Student: The target is a phosphohistidine phosphatase from Bacteroidota, with this sequence: MKTLYIIRHAKSSWENPTMSDLDRPLNERGKRDAPRMGKRLKEKAIQPSVMISSPAKRAFGTAKRIAEVLGYPKEKIKKEKSLYHGDEVGMLSAVQDINDKHDVAILFGHNPGLTDFVNSLMDGEMDIDNVPTCGVVAFELNLEHWKDAAWGKGKMLFFDYPKSKED

The starting design is a 66-residue minibinder: MTAAERLRRRLRRRIRRAFRKLQAGEITGAEEVEYYRNLYLWFLASPGDEDDAAFYRQQYEEALRQ

The predicted pose of the binder on its target:
Amino acid sequence: MKTLYIIRHAKSSWENPTMSDLDRPLNERGKRDAPRMGKRLKEKAIQPSVMISSPAKRAFGTAKRIAEVLGYPKEKIKKEKSLYHGDEVGMLSAVQDINDKHDVAILFGHNPGLTDFVNSLMDGEMDIDNVPTCGVVAFELNLEHWKDAAWGKGKMLFFDYPKSKED
Amino acid sequence: MTAAERLRRRLRRRIRRAFRKLQAGEITGAEEVEYYRNLYLWFLASPGDEDDAAFYRQQYEEALRQ
């Protein structure tokens, strides 16, 4: 049994348009939303054994803030280039490469590829139109090995995002 | 499904196709212009994604000048 959490980075800033996309930081709302969603994950007793992030500053910044709330060491967060501007195939490959010692993984990525990935992984007919910033999609994978992750094999446990609740 | 949802789904498919050409080194200049235009439009149609829309608008405008 493997559990996979897919998180879109929190809201970013466009204050400095000369800055590279890779280096665009979270804005003030994103800095609030990331720990808010981390708190919701903590309330669900979610304890990841691996966190893997796109190297983009906004994604890694989201990962660090959620890690802090969950008590996960930020220095252990892995960076994976295929999660930056990747399509759903690149995201699946990143999942398949997770070491089998980990049973609970969180991945941080970007739209539109992230929305495509969650829809393609999902078992059933549900079609998420858009995973908003700092949105979390949780999957249960009835698999022994991460390499066996495949389209249509994910049972969605929940889909949550900052504005889904009054906090 | 609403008209907006149909548009966003259509744009996602086009973006995905173009991205695969980009990764393969097979994208033409015209296709790259269209890739950035579709990203801009997709984020523009997505509530709360103003920052991503602004970035891809700039990429689209720059690609047009090439």
């Amino acid at each position: 049994m493997k559990t996979l959490y897919i998180i879109r980075h929190a809201k970013s800033s466009w204050e400095n348009p000369t800055m590279s996309d890779l280096d665009r930081p979270l804005n003030e709302r994103g800095k609030r939303d990331a720990p808010r969603m981390g708190k919701r994950l903590k309330e669900k007793a979610i304890q990841p054994s691996v966190m893997i992030s796109s190297p983009a500053k906004r994604a890694f910044g989201t990962a660090k803030r959620i890690a802090e709330v969950l008590g996960y060491p930020k220095e252990k967060i892995k960076k994976e280039k295929s999660l930056y501007h990747g399509d759903e195939v690149g995201m699946l490959s990143a999942v398949q490469d997770i070491n089998d010692k980990h049973d609970v993984a969180i991945l941080f990525g970007h739209n539109p590829g992230l929305t495509d990935f969650v829809n393609s992984l999902m078992d059933g007919e549900m079609d998420i139109d858009n995973v908003p910033t700092c949105g979390v999609v949780a999957f249960e994978l009835n698999l022994e090995h991460w390499k066996d992750a495949a389209w249509g094999k994910g049972k969605m446990l929940f889909f949550d995002y900052p504005k889904s609740k009054e906090d | 499904m609403t008209a907006a949802e149909r548009l966003r789904r259509r744009l996602r498919r086009r973006i995905r196709r173009a991205f695969r050409k980009l990764q393969a080194g097979e994208i033409t200049g015209a296709e790259e212009v269209e890739y950035y235009r579709n990203l801009y439009l997709w984020f523009l149609a997505s509530p709360g994604d103003e920052d991503d829309a602004a970035f891809y608008r700039q990429q689209y405008e720059e690609a047009l000048r090439q």

Where do they meet?

Tutor: All the structures and binding outcomes here are computed predictions rather than measurements. The site centres on the target's P112, which is covered by binder I15 from helix 1 and L39, W42 and F43 from helix 2. Arginines along binder helix 1 pair with the target's acidic D87, E88, D116, D127 and D129. Acidic residues in binder helix 3 and the loop before it meet target R8, K11 and R24, and helix 3 also lies against target W14.

Student: With that as the working design, what does R9->A + R20->P do?

Tutor: This mutant is predicted to bind more weakly, so it is set aside. In helix 1, binder R9 forms a salt bridge with target D127, and binder R20 pairs with target D87 and E88. Neither replacement holds a lasting contact, and binder R12 loses its hold on target T115 and the D129 backbone. Lost charge pairing and proline's tendency to disrupt helices may both contribute.

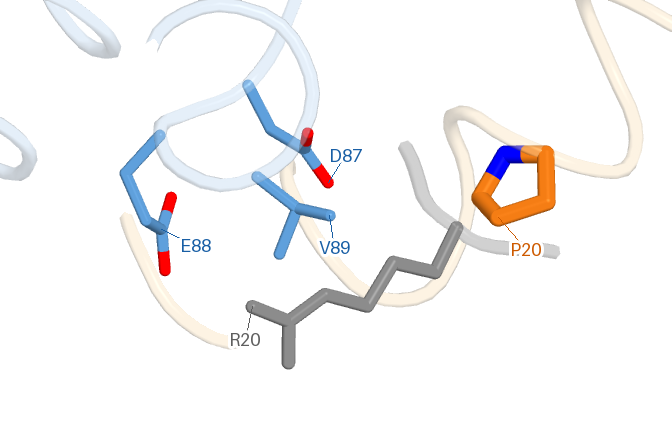
Binder R20->P beside target D87, E88 and V89, with the old side chain gray, the new one orange and target residues blue. Throughout, dashed lines are the polar contacts of just the one model drawn; the text counts only contacts that most of the models share.

Student: What about F43->H + F55->Y?

Tutor: The predicted effect is strongly negative. In the working design, binder F43 rests against target N111 and P112, and binder F55 against target W14 and D21. The mutant cannot be placed reliably on the target, so there are no new contacts to interpret, and this pair alone cannot tell us which edit is responsible.

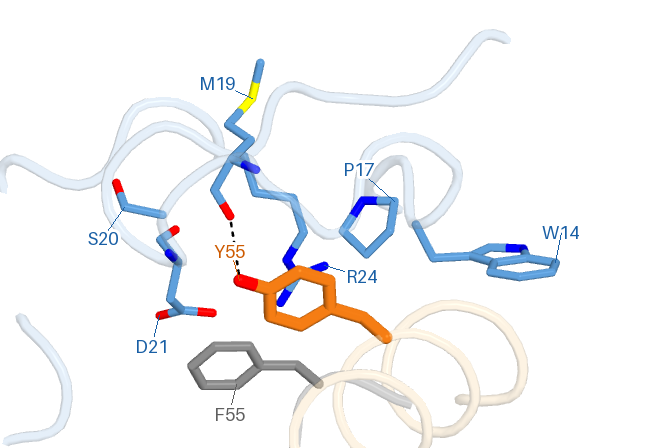
Binder F55->Y with nearby target residues, including W14, D21 and R24.

Student: And F43->L + D49->S?

Tutor: That pair is predicted to be strongly deleterious, again with no dependable binding arrangement. Leucine is hydrophobic but lacks the flat ring that meets target N111 and P112. Serine removes the charge that lets binder D49, in the loop, pair with target R8. Either loss could matter.

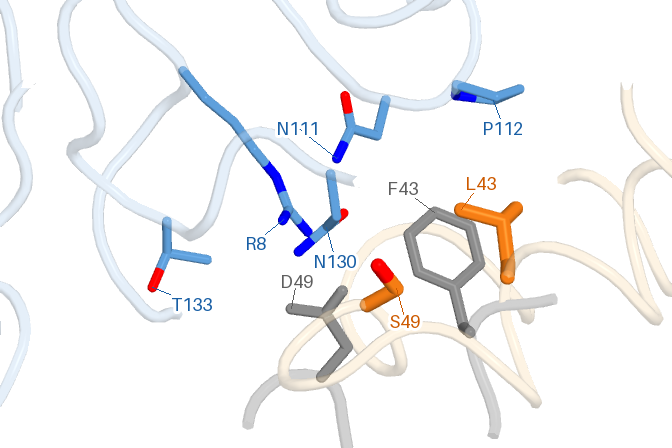
Binder F43->L + D49->S with target R8, N111, P112, N130 and T133.

Student: How does D51->V fare?

Tutor: It is predicted to be beneficial, and this mutant becomes the working design. Binder D51, early in helix 3, lies against target S12, S13 and W14 without forming a salt bridge. Valine keeps the contacts with S13 and W14. A small nonpolar side chain probably suits the tryptophan's surface better than a carboxylate, which is costly to pull out of water.

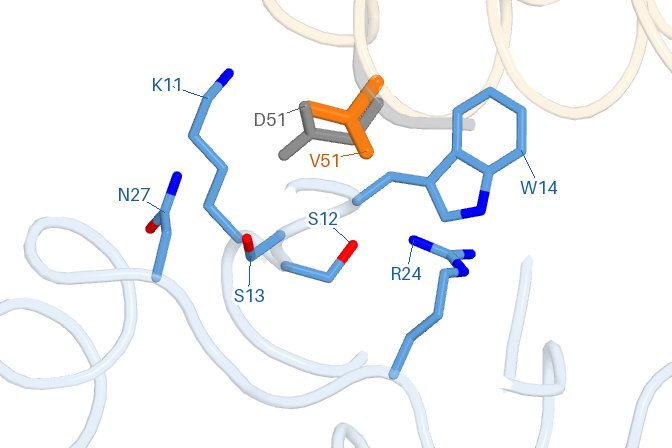
Binder D51->V among target residues including S12, S13 and W14.

Student: What happens with F43->H alone?

Tutor: The mutant is predicted to bind much more weakly. Where phenylalanine sits against target N111 and P112, histidine only grazes target R8 and N111. Binder F55 gains contact with target R24, while binder R12 loses target T115. This isolates position 43, and suggests that a smaller, more polar ring covers the proline poorly.

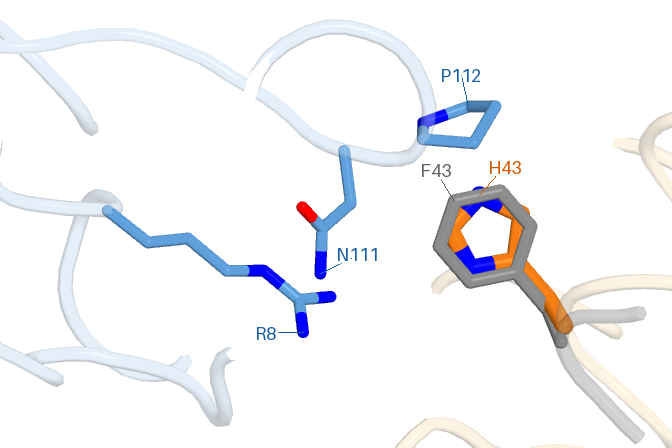
Binder F43->H near target R8, N111 and P112.

Student: What comes of D49->S + V51->Y?

Tutor: A large negative effect is predicted. Binder position 49 loses its salt bridge to target R8 and merely brushes target S20. The tyrosine at 51 meets target D21 and H85, whereas valine meets S13 and W14. The whole binder sits differently, perhaps because a charge anchor is gone, perhaps because tyrosine is too bulky for valine's place.

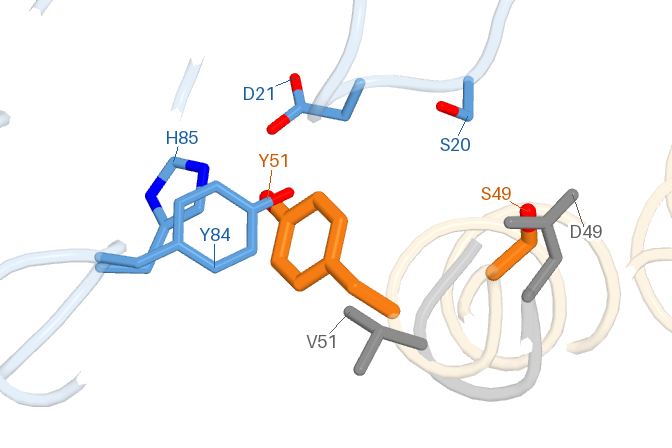
Binder D49->S + V51->Y with target S20, D21, Y84 and H85, the old binder superimposed on the new pose.

Student: What does R20->Y do?

Tutor: It is predicted to be deleterious. The tyrosine hydrogen-bonds to target D87 and E88 and lies against D87 and V89, but the arginine's salt bridges are gone. Beside these acidic residues, a positive charge seems to be worth more than neutral hydrogen bonds and extra packing. The binder keeps R20.

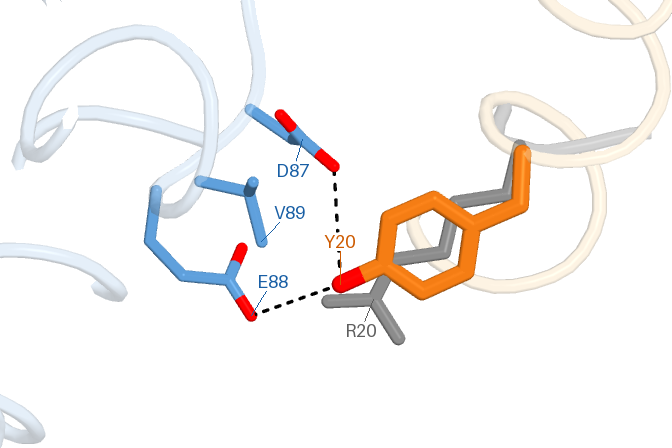
Binder R20->Y next to target D87, E88 and V89.

Student: And Y56->W, in helix 3?

Tutor: That edit is predicted to be neutral and is not carried forward. Binder Y56 hydrogen-bonds to target H85 in the starting design, but only skims it in the working design. Tryptophan skims it too, so the larger ring apparently finds no more surface to use.

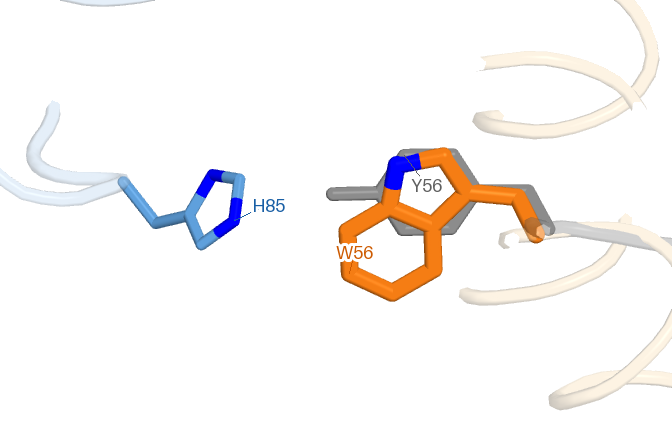
Binder Y56->W beside target H85.

Student: How about L39->F, in helix 2?

Tutor: This mutant is predicted to bind far more weakly. Both side chains lie against target P112, and elsewhere binder R20 loses its salt bridge to target E88. The contacts do not readily explain so large an effect. Possibly the bigger ring crowds the centre of the interface and shifts its neighbours.

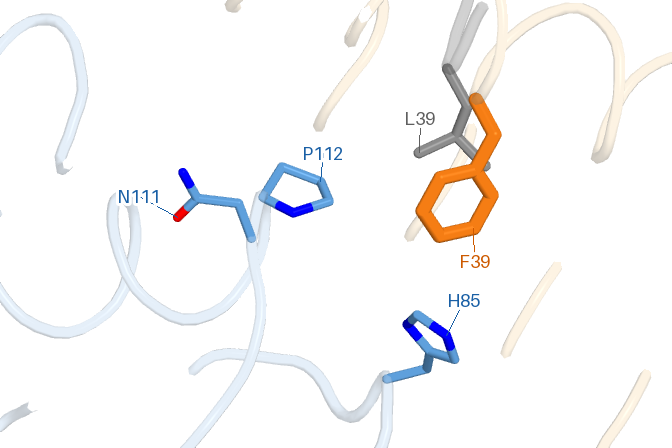
Binder L39->F with target H85, N111 and P112.

Student: What is the effect of E50->D + Y56->A?

Tutor: It is predicted to be neutral, so the working design stands. The shorter acid at binder position 50 still pairs with target K11, and alanine at 56 gives up only a marginal contact with target H85. Binder I15 and F43 also lose their packing against target P112, and the contacts do not explain why that carries no evident cost.

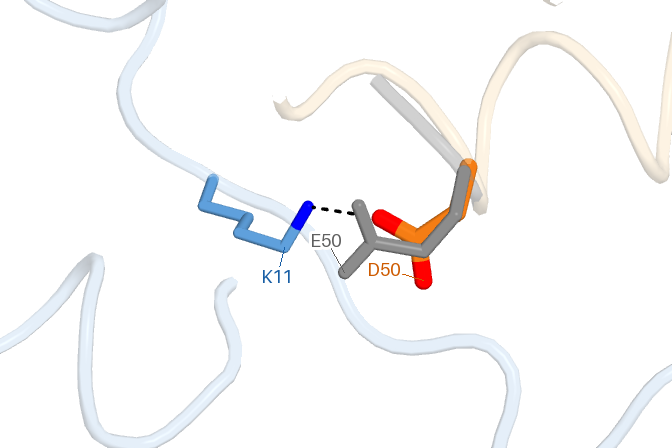
Binder E50->D beside target K11.

Student: What about S46->T + F55->Y?

Tutor: The predicted effect is positive, and both edits enter the working design. In the binder's loop, S46 hardly reaches target N130, while threonine, with its extra methyl group, settles against it. Binder Y55 keeps the ring contacts with target W14 and D21, and its hydroxyl may suit that partly polar patch. Binder R16 gains packing against target D116, and binder D52 loses its salt bridge to target R24. Neither edit can be credited alone.

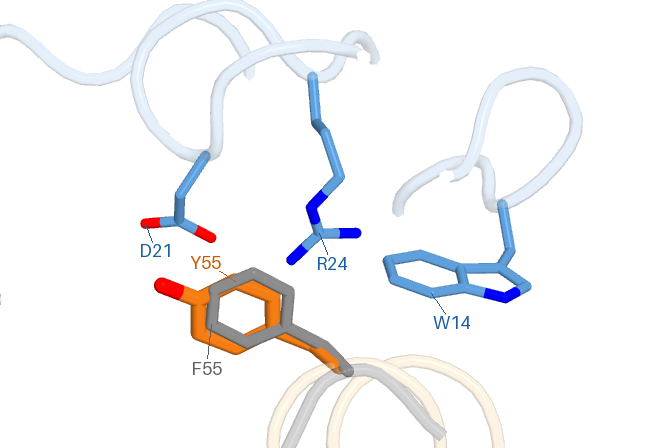
Binder F55->Y with target W14, D21 and R24.

Student: How does Y56->F compare?

Tutor: It is predicted to bind more weakly. Either ring makes only glancing contact with target H85. Binder F19 gains contact with that histidine and binder D52 regains target R24, while binder R16 loses packing against target D116. The cause is unclear: a simple need for the hydroxyl does not fit the earlier neutral mutants carrying tryptophan or alanine here.

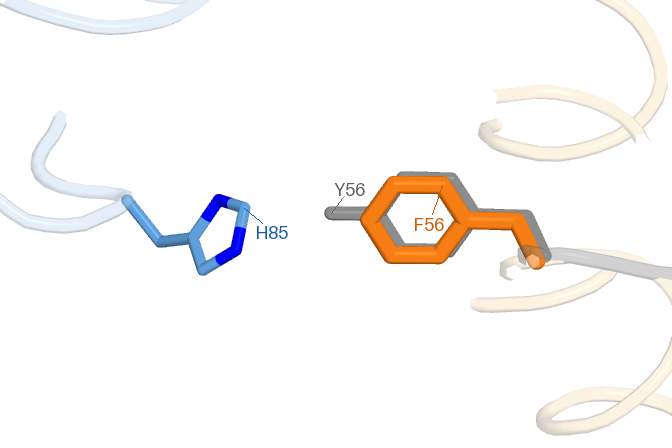
Binder Y56->F next to target H85.

Student: And E5->D + R9->K, in helix 1?

Tutor: Together they are predicted to be neutral, and the pair is not kept. Binder E5 sits close to the like charge of target D129, and the shorter aspartate withdraws from it. Binder K9 preserves the salt bridge to target D127 but not the packing. Any relief from repulsion may be offset, since binder R12 loses packing against target P112 and T115, and binder I15 against P112.

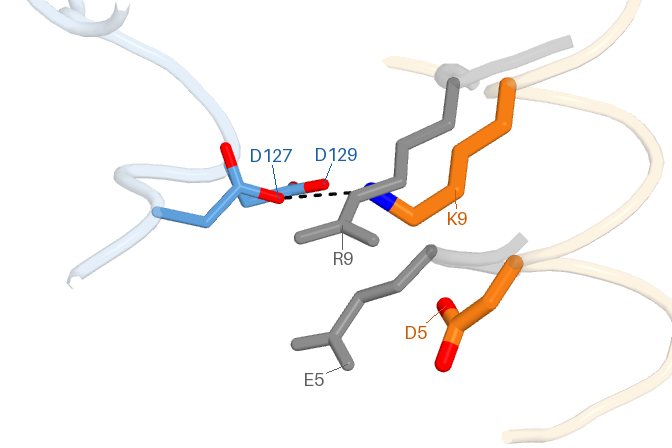
Binder E5->D + R9->K with target D127 and D129.

Student: What happens with V51->D + Y55->F?

Tutor: Restoring these starting residues is predicted to be strongly deleterious. Binder D51 touches target S12, S13 and W14, where valine now touches just W14, and binder F55 keeps the same partners as tyrosine. Binder T46 loses target N130, and binder Q58 loses target W14. The result fits the idea that a charge at 51 is costly despite its wider contact, though the edit at 55 may share the blame.

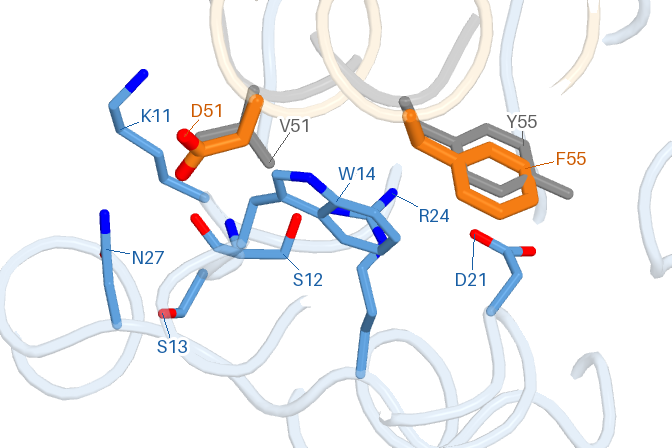
Binder V51->D + Y55->F among target residues including S12, S13, W14 and D21.

Student: What does R12->K + R16->M do?

Tutor: Its predicted effect is large and negative, and the mutant has no trustworthy placement. In the working design, binder R12 lies along target P112 and T115, pairs with D116 and hydrogen-bonds to the D129 backbone. Binder R16 bridges target E88 and D116. Lysine lacks arginine's broad hydrogen-bonding head and methionine is uncharged, so together they probably undo this network.

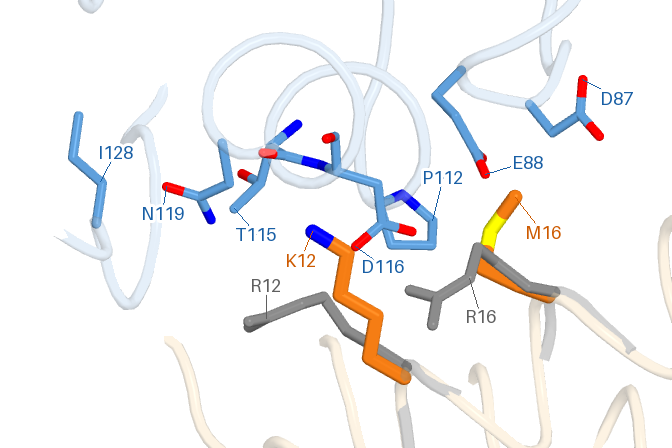
Binder R12->K + R16->M superimposed on the earlier design's pose, with target residues including E88, P112, T115 and D116.

Student: How about R9->K + W42->Y?

Tutor: This mutant is predicted to bind more tightly and becomes the working design. Binder K9 retains the salt bridge to target D127, and Y42 stays on target P112 while giving up tryptophan's contact with N111. Binder D52 recovers its salt bridge to target R24, and binder T46 loses its packing against target N130. Because R9->K also appears in a neutral pair, the smaller ring at 42 may be the useful change, but no mutant isolates it.

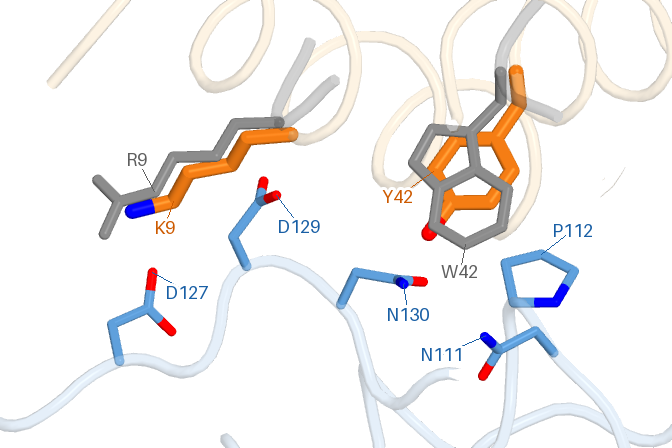
Binder R9->K + W42->Y with target N111, P112, D127, D129 and N130.

Student: What comes of R16->Y?

Tutor: It is predicted to be highly deleterious. Tyrosine lies against target D87, P112, G113 and D116, and hydrogen-bonds to D116 and the backbone of P112 and G113. But the salt bridges to target E88 and D116 vanish, and binder R12, F19 and F43 each lose some packing, although binder V51 and Y55 gain some. As at position 20, neutral contacts seem a poor substitute for charge pairing.

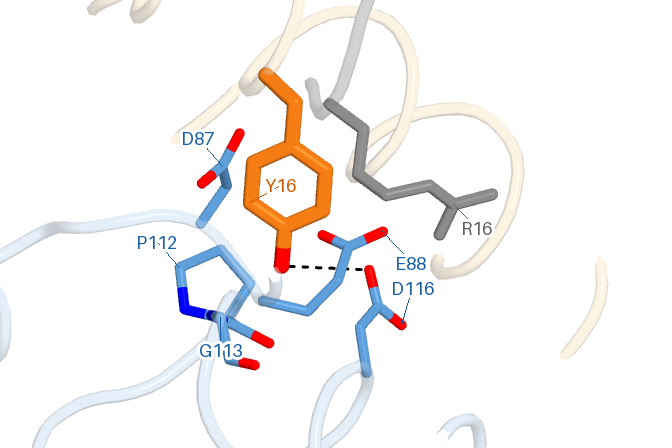
Binder R16->Y among target D87, E88, P112, G113 and D116.

Student: And R16->E + Y55->R?

Tutor: The mutant is predicted to bind much more weakly, and its position on the target is uncertain. Judging from the working design, glutamate would face the like charges of target E88 and D116. Arginine would replace the ring against target W14 and D21, close to the positive target R24. Repulsion is plausible, but the edits' shares cannot be separated.

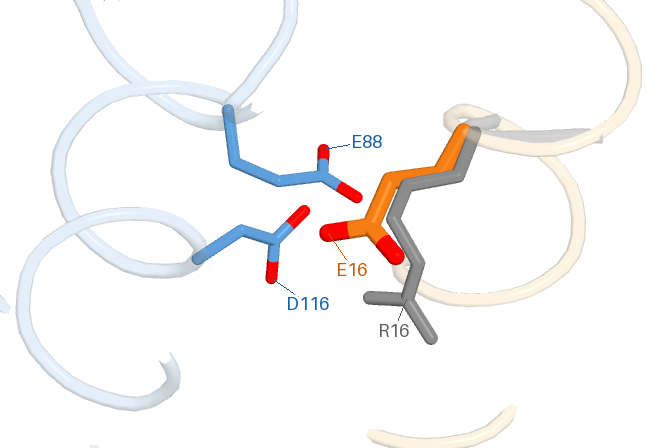
Binder R16->E overlaid on the earlier design's pose, with target E88 and D116.

Student: What about I15->L + Y55->D?

Tutor: The predicted effect is negative. Binder I15 sits against target P112, which the differently branched leucine scarcely reaches. Binder D55 still touches target W14 and gains a salt bridge to target R24, but lies near the like charge of target D21. Looser packing, repulsion or the missing ring may outweigh the new pairing.

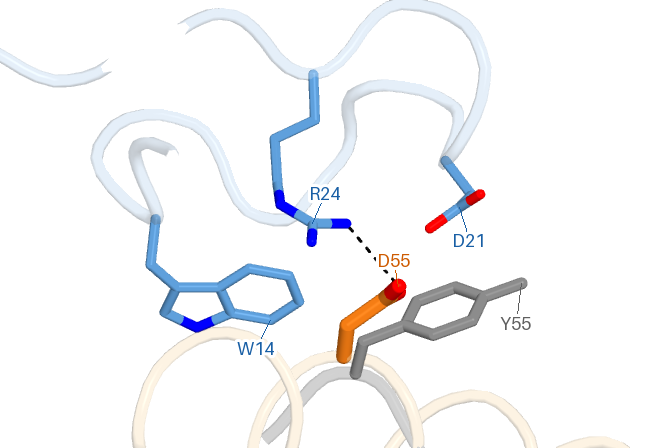
Binder Y55->D with target W14, D21 and R24.

Student: Which design comes out best overall?

Tutor: The working design carrying R9->K + W42->Y + S46->T + D51->V + F55->Y. It is predicted to bind much more tightly than the start, and its interface is modelled with confidence. Its sequence is: MTAAERLRKRLRRRIRRAFRKLQAGEITGAEEVEYYRNLYLYFLATPGDEVDAAYYRQQYEEALRQ

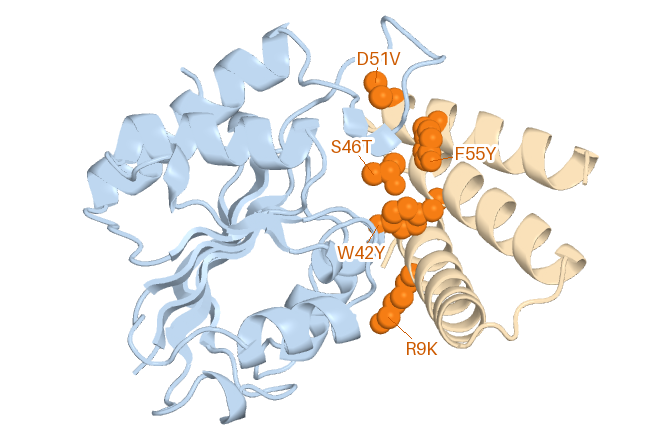
The whole final complex, with the target pale blue, the binder pale orange and the side chains that differ from the start as orange spheres.

Student: So what does this target want from a binder?

Tutor: The predictions favor a closely fitted hydrophobic cover over target P112, made of binder I15, L39, Y42 and F43. Shape appears to matter as well as polarity, since both phenylalanine at 39 and histidine at 43 are strongly disfavored.

Along helix 1, they favor positive charges facing the target's acids: arginine at binder positions 12, 16 and 20, and lysine or arginine at 9. The evidence is most direct at 16 and 20, where tyrosine falls short despite its hydrogen bonds. The favored designs also keep acids at binder positions 49, 50 and 52, opposite target R8, K11 and R24, though none of these is tested alone.

Against target W14, the predictions favor a small nonpolar residue at binder position 51 and an aromatic ring at 55, with valine and tyrosine in the best design. Binder position 56 looks more peripheral, though no replacement improves on tyrosine. The changes to avoid, by these predictions, are placing an acid against the target's tryptophan, crowding its proline or covering it with a polar ring, and trading helix 1's salt bridges for uncharged contacts.